# Nanobody swaps against a rhodanese domain-containing protein

The target was a rhodanese domain-containing protein from the PVC group.

Target sequence: MIDPSWEVDVPSVMEMKSVRMIDIRTADEVAFAPLAGEHEHIPMDRLLNEPEAIHPDEVTILVCAAGIRSGMATEWFRKQGVDSVYSLIGGQPVWNQIYTMN

Starting nanobody (the binder), numbered sequentially along the chain: DVQLVESGGGLVQPGGSLRLSCAASESSISPYVMAWYRQGPGEQRELVAVITIKGDPIYADSVKGRFTISRDNAKNMVYLLMSNLRPEDTAVYYCNRLEHEPWGQGTQVTVSS

Folding the sequences together gives this model.
């Protein structure tokens, strides 16, 4: 079970003034259902192979389809001492639903 | 391209153990993040465990503490040791490079009394 303090909900992310959003889904998933708003796309396999892409001084939110993959990746970074990474609760669909209402 | 064949599935009672094997050929698995997935009857395929190039395992919550993923790059093998199996672990299990296609035939695990 991922530590709940490593998860963040959509309203909380939207209140943050300086946050980095990374979509870790596959290219096919992104093409089918793009993540709304400003973000970067780094598929999970590339992120795990190139972990230096996460800068420890930046609050970074990982987004996937449902929160499972992003939770797994967040846990892995946290165990290595990277305390700036969070998993988005609900993933891309919840983000898009709330983002488009605003 | 890497060719992957899963094996080691079978029928097991609840609380039992199985060790799944993933034999790779045609090229080495060493440069790739490897994963096990499973697909239950009428369900979507789900990610179960990941093992990084350096050998760090990462698990889905549903299997933490019960499953162990490992790799042996010299033998070109990936393994999934499953312990304390439950009926909800019943599925076809697939080995692959993380988020890569195509999928093999998989190996059936059935947990039933």

All structures and effects on binding described here came from computational prediction, not from experiments.

## Round 1: I53P+E99D

In the binder's CDR2, I53 rested against target N49. In CDR3, E99 touched target T26 and formed a salt bridge with R69, but also lay near the target's negatively charged E29.

The pair was superior to the starting design by the score and became the current lead. P53 still met N49, and D99 kept the T26 contact and the salt bridge, although binder D56 lost its hydrogen bond to target W76. The shorter aspartate no longer sat close to E29, which may have eased repulsion, and proline may have stiffened CDR2. Neither swap was tested alone.

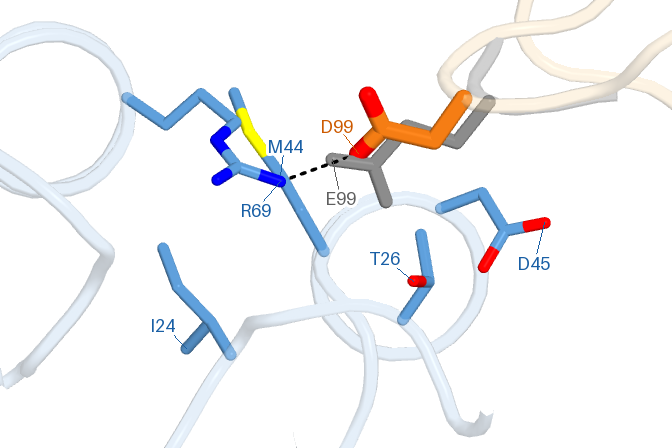
E99D, with the old side chain in gray, the new one in orange, and target residues including T26, D45 and R69 in blue. In every panel, a dashed line is a polar contact in that particular model; the discussion ignores those that don't recur across predictions.

## Round 2: D56K+I58Q

Both positions lay in CDR2. Binder D56 leaned on target W76, and I58 covered the target's L48, M72 and W76.

This variant was far inferior by the score and was dropped. The prediction could not place it on the target with confidence, so its contacts were unknown. A polar glutamine plausibly suited that hydrophobic patch poorly, but the charge reversal at 56 may also have mattered.

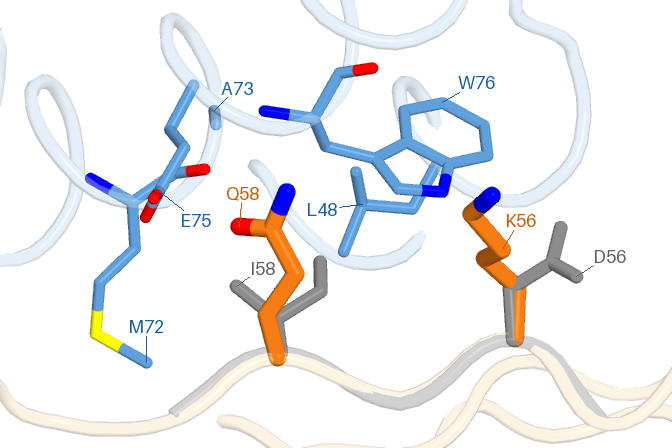
D56K+I58Q overlaid on the earlier design's pose, near target L48, M72, E75 and W76.

## Round 3: T52A

The binder's T52, in CDR2, lay against the helical residue W76 of the target.

By the score, alanine was superior, and this design took over as the current lead. A52 still touched W76. Binder D56 traded its packing on W76 for a hydrogen bond from its own backbone, while I58 lost touch with target L48. A smaller side chain probably let the loop settle more comfortably beside the tryptophan.

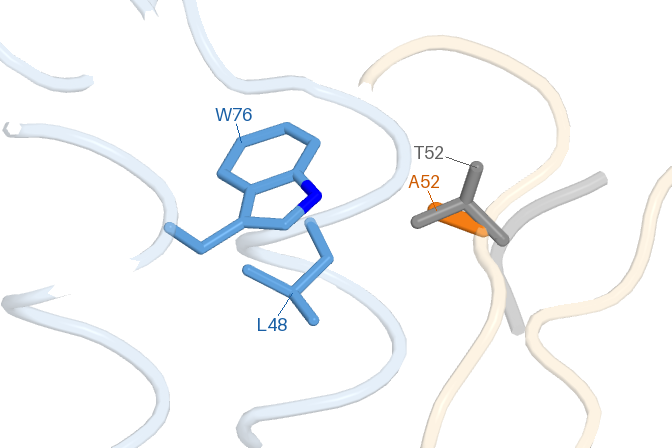
T52A beside target L48 and W76.

## Round 4: V33N

V33, in the binder's CDR1, sat against target D45 and L48.

The swap proved inferior by the score and was not kept. N33 stayed on L48 and hydrogen-bonded to target N49 and to both the side chain and backbone of D45. However, binder P31 lost its backbone hydrogen bond to N49, P53 came off N49, and D99 lost its salt bridge to target R69. The new bonds apparently came at the expense of a better overall fit.

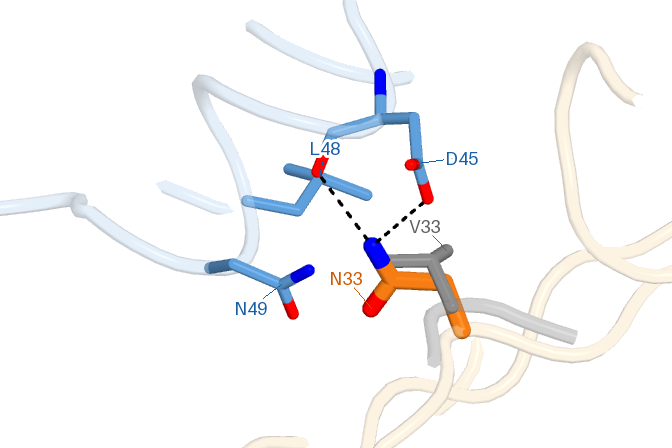
V33N with target D45, L48 and N49.

## Round 5: I58L

At this stage the binder's I58 contacted target M72 and W76.

Leucine was inferior by the score, so isoleucine stayed. L58 kept both partners and also reached target E75, so the contacts did not explain the decline. The two residues are equally large but branch at different carbons, and that shape may matter here.

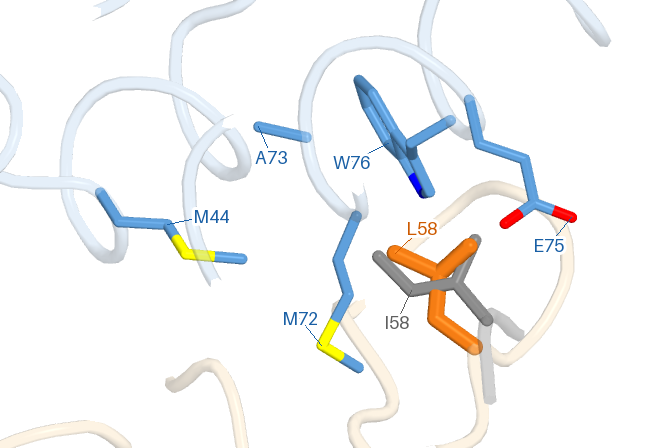
I58L among target M72, A73, E75 and W76.

## Round 6: G55I+I58L

G55, in the binder's CDR2, only grazed target W76 and Q80, while I58 lay on M72 and W76.

The score rated the combination inferior to the current lead, which stood. I55 packed against target L48 and W76, and L58 against L48, M72 and W76, but binder D56 lost its backbone hydrogen bond to W76. Replacing a flexible glycine may have strained the loop, though I58L had already been unfavorable alone.

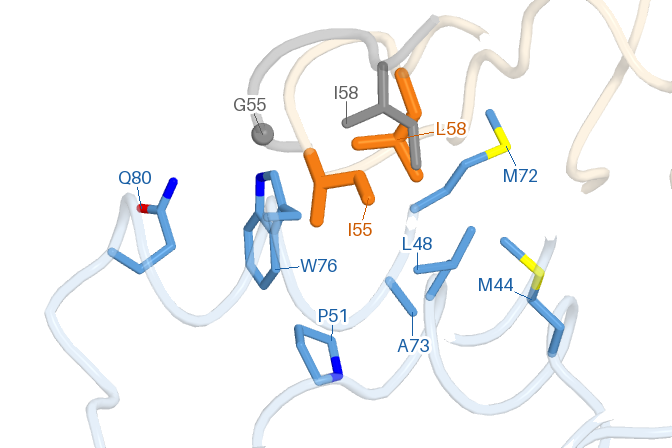
G55I+I58L near target L48, M72, W76 and Q80.

## Round 7: V50F

The binder's V50, in CDR2, made only faint contact with target L48 and M72.

Phenylalanine was superior by the score, and the current lead now carried I53P+E99D+T52A+V50F. F50 packed against target M44, L48, M72 and W76. These helical residues form a hydrophobic patch that valine had hardly reached. The aromatic ring probably filled the gap, burying nonpolar surface on both proteins.

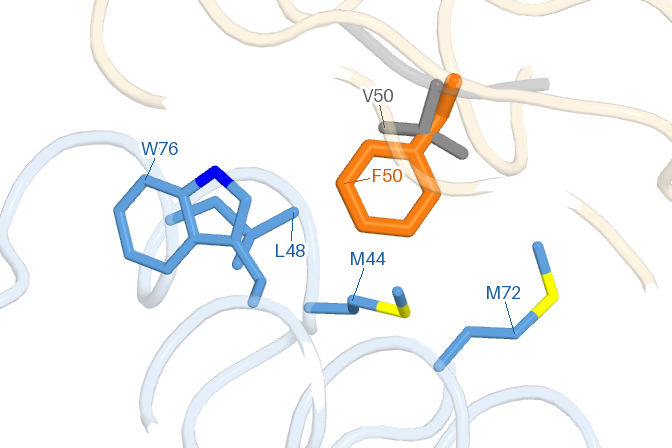
V50F with target M44, L48, M72 and W76.

## Round 8: A52K

In the current lead, the small A52 of CDR2 rested on target W76.

Lysine came out far inferior by the score and was discarded. K52 touched W76 and hydrogen-bonded to the backbone of target L48. Elsewhere, binder L47 gained target M44 and R69, and D99 bonded to the backbone of M44. Meanwhile, binder V33 left L48, and both P31 and P53 lost their links to target N49. Making room for the long, charged chain seems to have shifted the interface, consistent with the earlier preference for alanine over threonine.

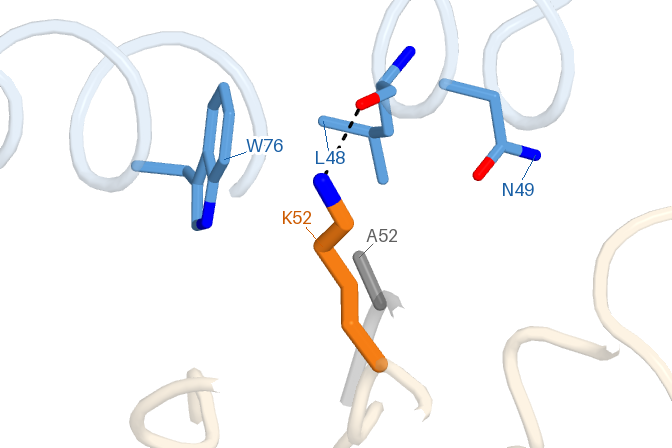
A52K beside target L48, N49 and W76.

## Round 9: D99T+H100Y

In CDR3, binder D99 touched target T26 and paired with R69, while H100 just brushed target D45.

The result was inferior by the score, leaving the current lead in place. T99 kept T26 and hydrogen-bonded to D45, but the salt bridge was gone, and Y100 found no consistent partner. Losing the charge was a likely cause, although the tyrosine's share could not be separated.

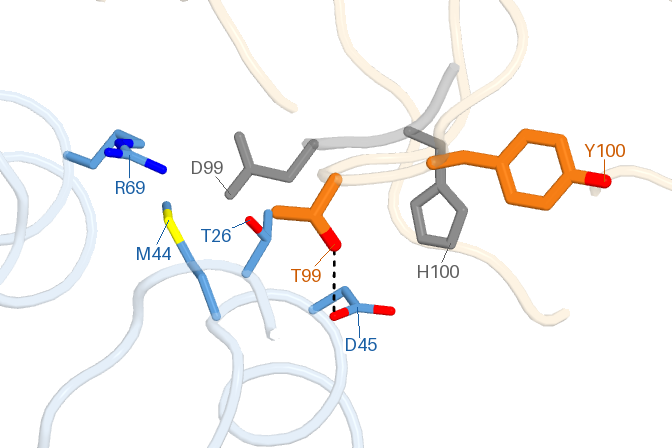
D99T+H100Y near target T26, M44, D45 and R69.

## Round 10: I58F

Binder I58 now lay against M72, E75, W76 and K79 on a target helix.

By the score, this swap was far inferior, and it was rejected. F58 retained only M72 and E75. Binder F50 also lost M72, and A52 lost W76. The ring was probably too bulky for this position and displaced its neighbors, so an aromatic residue that suited position 50 did not suit 58.

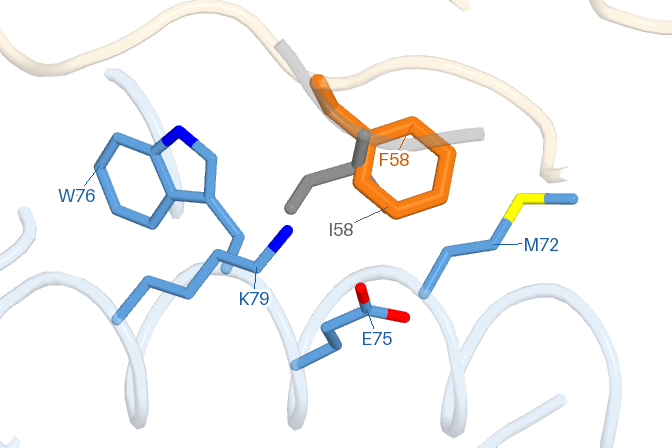
I58F against target M72, E75, W76 and K79.

## Round 11: D99S

This swap changed only binder D99, the residue touching target T26 and salt-bridged to R69.

Serine was inferior by the score, and aspartate was retained. S99 barely reached target T26 and D45 and had no bridge to R69, while binder P53 slipped off target N49. As a single swap, this gave the clearest evidence that aspartate mattered here, most likely through its negative charge.

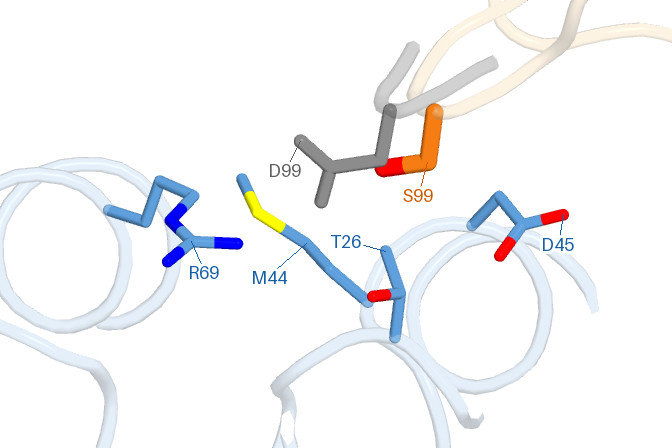
D99S with target T26, M44, D45 and R69.

## Round 12: P31S+D99G

The backbone of binder P31, in CDR1, hydrogen-bonded to target N49. In CDR3, D99 held target T26 and R69.

The double swap was far inferior by the score and went no further. S31 only skimmed N49, and G99 only skimmed T26, although binder H100 now packed against and hydrogen-bonded to target D45. Polar anchors had been lost in both loops, and both swaps would be expected to add flexibility. The blame could not be divided between them.

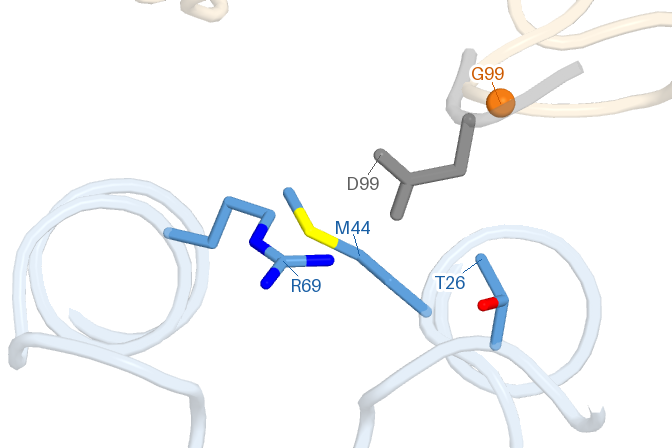
D99G near target T26, M44 and R69.

## Round 13: Y59R

The binder's Y59, in CDR2, was in marginal contact with target M72 and E75.

Arginine was about level by the score, so the current lead did not change. R59 remained just as peripheral and formed no salt bridge with E75, while binder D56 gained contact with target K79. The side chain at 59 appeared to contribute little to the interface.

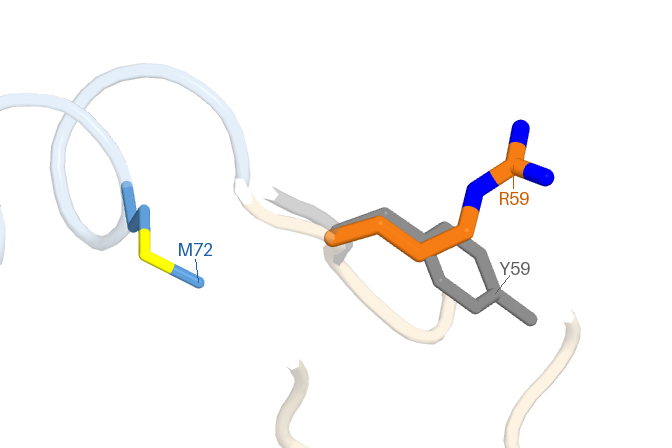
Y59R beside target M72.

## Round 14: R97G

R97, in the binder's CDR3, touched target D45 only lightly.

The score placed glycine as inferior, and R97 was kept. G97 had no lasting contact with the target. Binder H100 gained a hydrogen bond to D45, but P31 and P53 both lost their hold on target N49. Arginine may have supported the binder's loop arrangement or offered a favorable charge near D45, despite making so little direct contact.

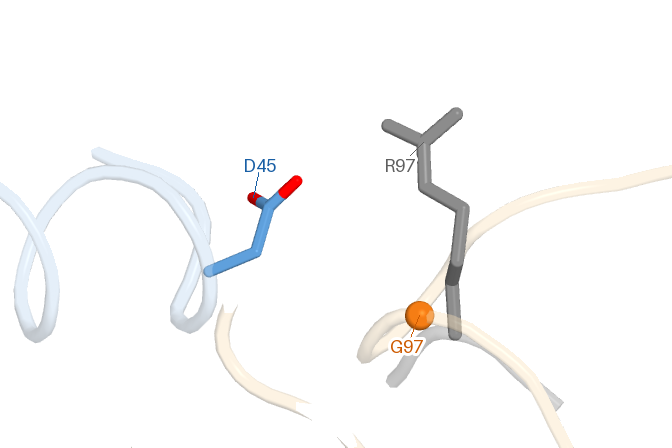
R97G near target D45.

## Round 15: D56E+Y59I

In CDR2, binder D56 now only brushed target W76 and K79, and Y59 did the same with M72 and E75.

This pair was essentially tied with the current lead by the score and was not adopted. E56 packed against K79, I59 stayed at the fringe, and binder A60 gained contact with target M72. These additions at the rim evidently counted for little.

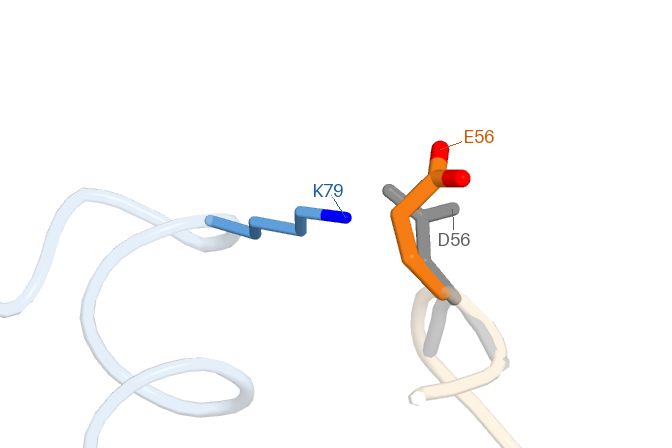
D56E beside target K79.

## Round 16: P57Y+Y59H

Binder P57, in CDR2, scarcely touched target K79, and Y59 scarcely touched M72 and E75.

Together the swaps were far inferior by the score and were set aside. Y57 still only grazed K79, and H59 only M72. Binder D56 gained target W76 and A60 gained M72, while P31 lost its backbone hydrogen bond to target N49. These changes hardly explained so large a drop. Since position 59 had tolerated other residues, losing a loop-shaping proline was the likelier cause, but P57Y was never tested alone.

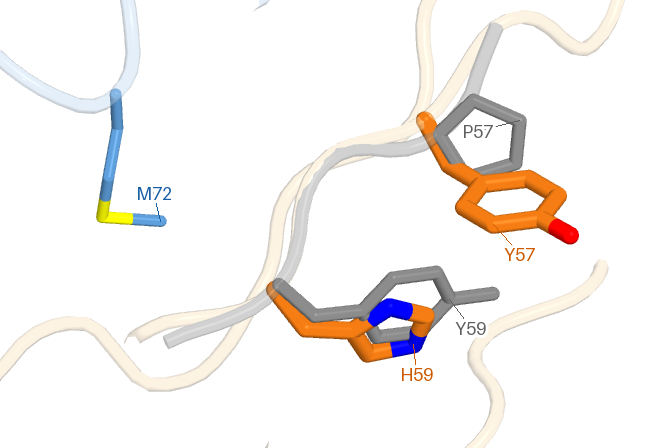
P57Y+Y59H near target M72.

## Round 17: Y59P

Here binder Y59, with its slight contacts to target M72 and E75, was changed alone to proline.

The score showed no real difference, and tyrosine stayed. P59 was similarly remote from both residues. The backbone of binder K54 gained a hydrogen bond to target W76, D56 met target K79, and A60 met M72. Once again, extra peripheral contacts brought no predicted benefit.

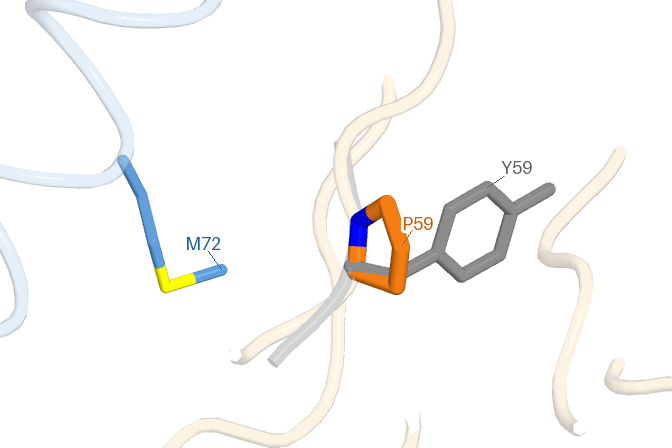
Y59P beside target M72.

## Round 18: F50K+D99Q

Binder F50 occupied the target's M44, L48, M72 and W76 patch, while D99 touched T26 and bridged to R69.

This design was far inferior by the score and was abandoned. No reliable binding pose emerged. Lysine would put a charge into a hydrophobic patch, and neutral glutamine cannot form the salt bridge, so either or both could have been responsible.

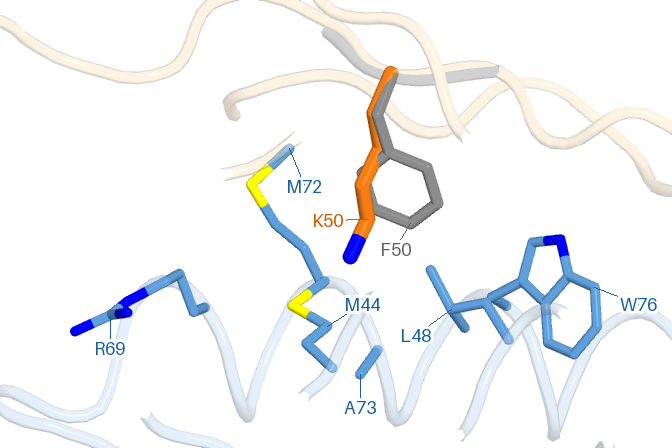
F50K overlaid on the earlier design's pose, among target M44, L48, M72 and W76.

## Round 19: P57M+L98R

In CDR2, binder P57 lay at the edge of target K79. In CDR3, L98 packed against target M44.

The variant was far inferior by the score, and the current lead remained. The prediction gave no trustworthy placement on the target. Arginine may have been a poor partner for the hydrophobic M44, and removing P57 may have altered CDR2, but the two effects could not be told apart.

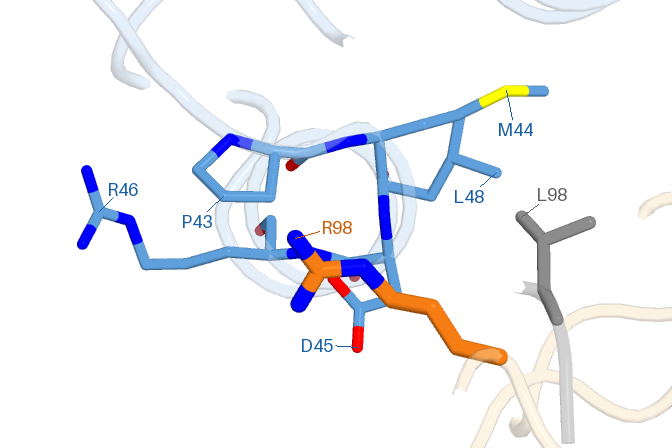
L98R overlaid on the earlier design's pose, near target M44, D45, R46 and L48.

## The resulting design

The best design was the one from round 7, carrying V50F+T52A+I53P+E99D. It was far superior to the start by the score, and its interface was predicted with confidence.

Final sequence: DVQLVESGGGLVQPGGSLRLSCAASESSISPYVMAWYRQGPGEQRELVAFIAPKGDPIYADSVKGRFTISRDNAKNMVYLLMSNLRPEDTAVYYCNRLDHEPWGQGTQVTVSS

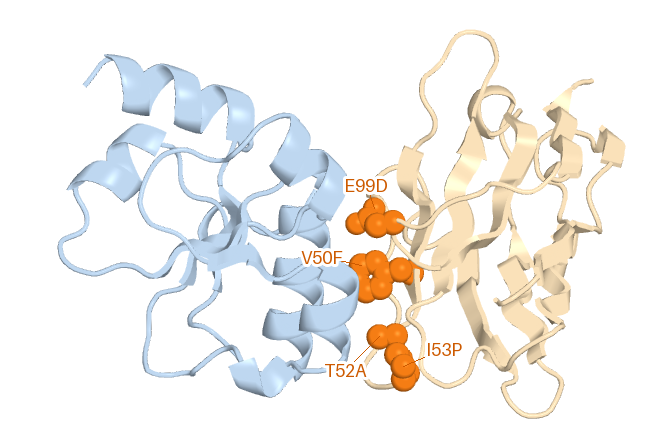
The whole final complex, with the target in pale blue, the binder in pale orange, and side chains that differ from the start as orange spheres.

## What this target wants from a binder

The predictions favored close-fitting hydrophobic cover for target M44, L48, M72 and W76. In the binder, that meant an aromatic F50 at the center, a small A52 against W76 and isoleucine at 58, supported by V33, L47 and L98.

Around that patch, they favored a short, negatively charged D99 facing target R69, and designs that kept binder P31 and P53 on target N49. Framework contacts from D61 to target M1 and from K64 to target E75 were present at both start and finish, but were never tested by a swap. Position 59 tolerated varied side chains.

The predictions argued against lysine at 52, leucine or phenylalanine at 58, asparagine at 33, glycine at 97 and neutral residues at 99. Replacing P57 or putting polar or charged residues at 50, 58 or 98 also looked risky, though that evidence came only from paired swaps. New hydrogen bonds or rim contacts did not improve predicted binding when they disturbed the central packing or the links to target N49 and R69.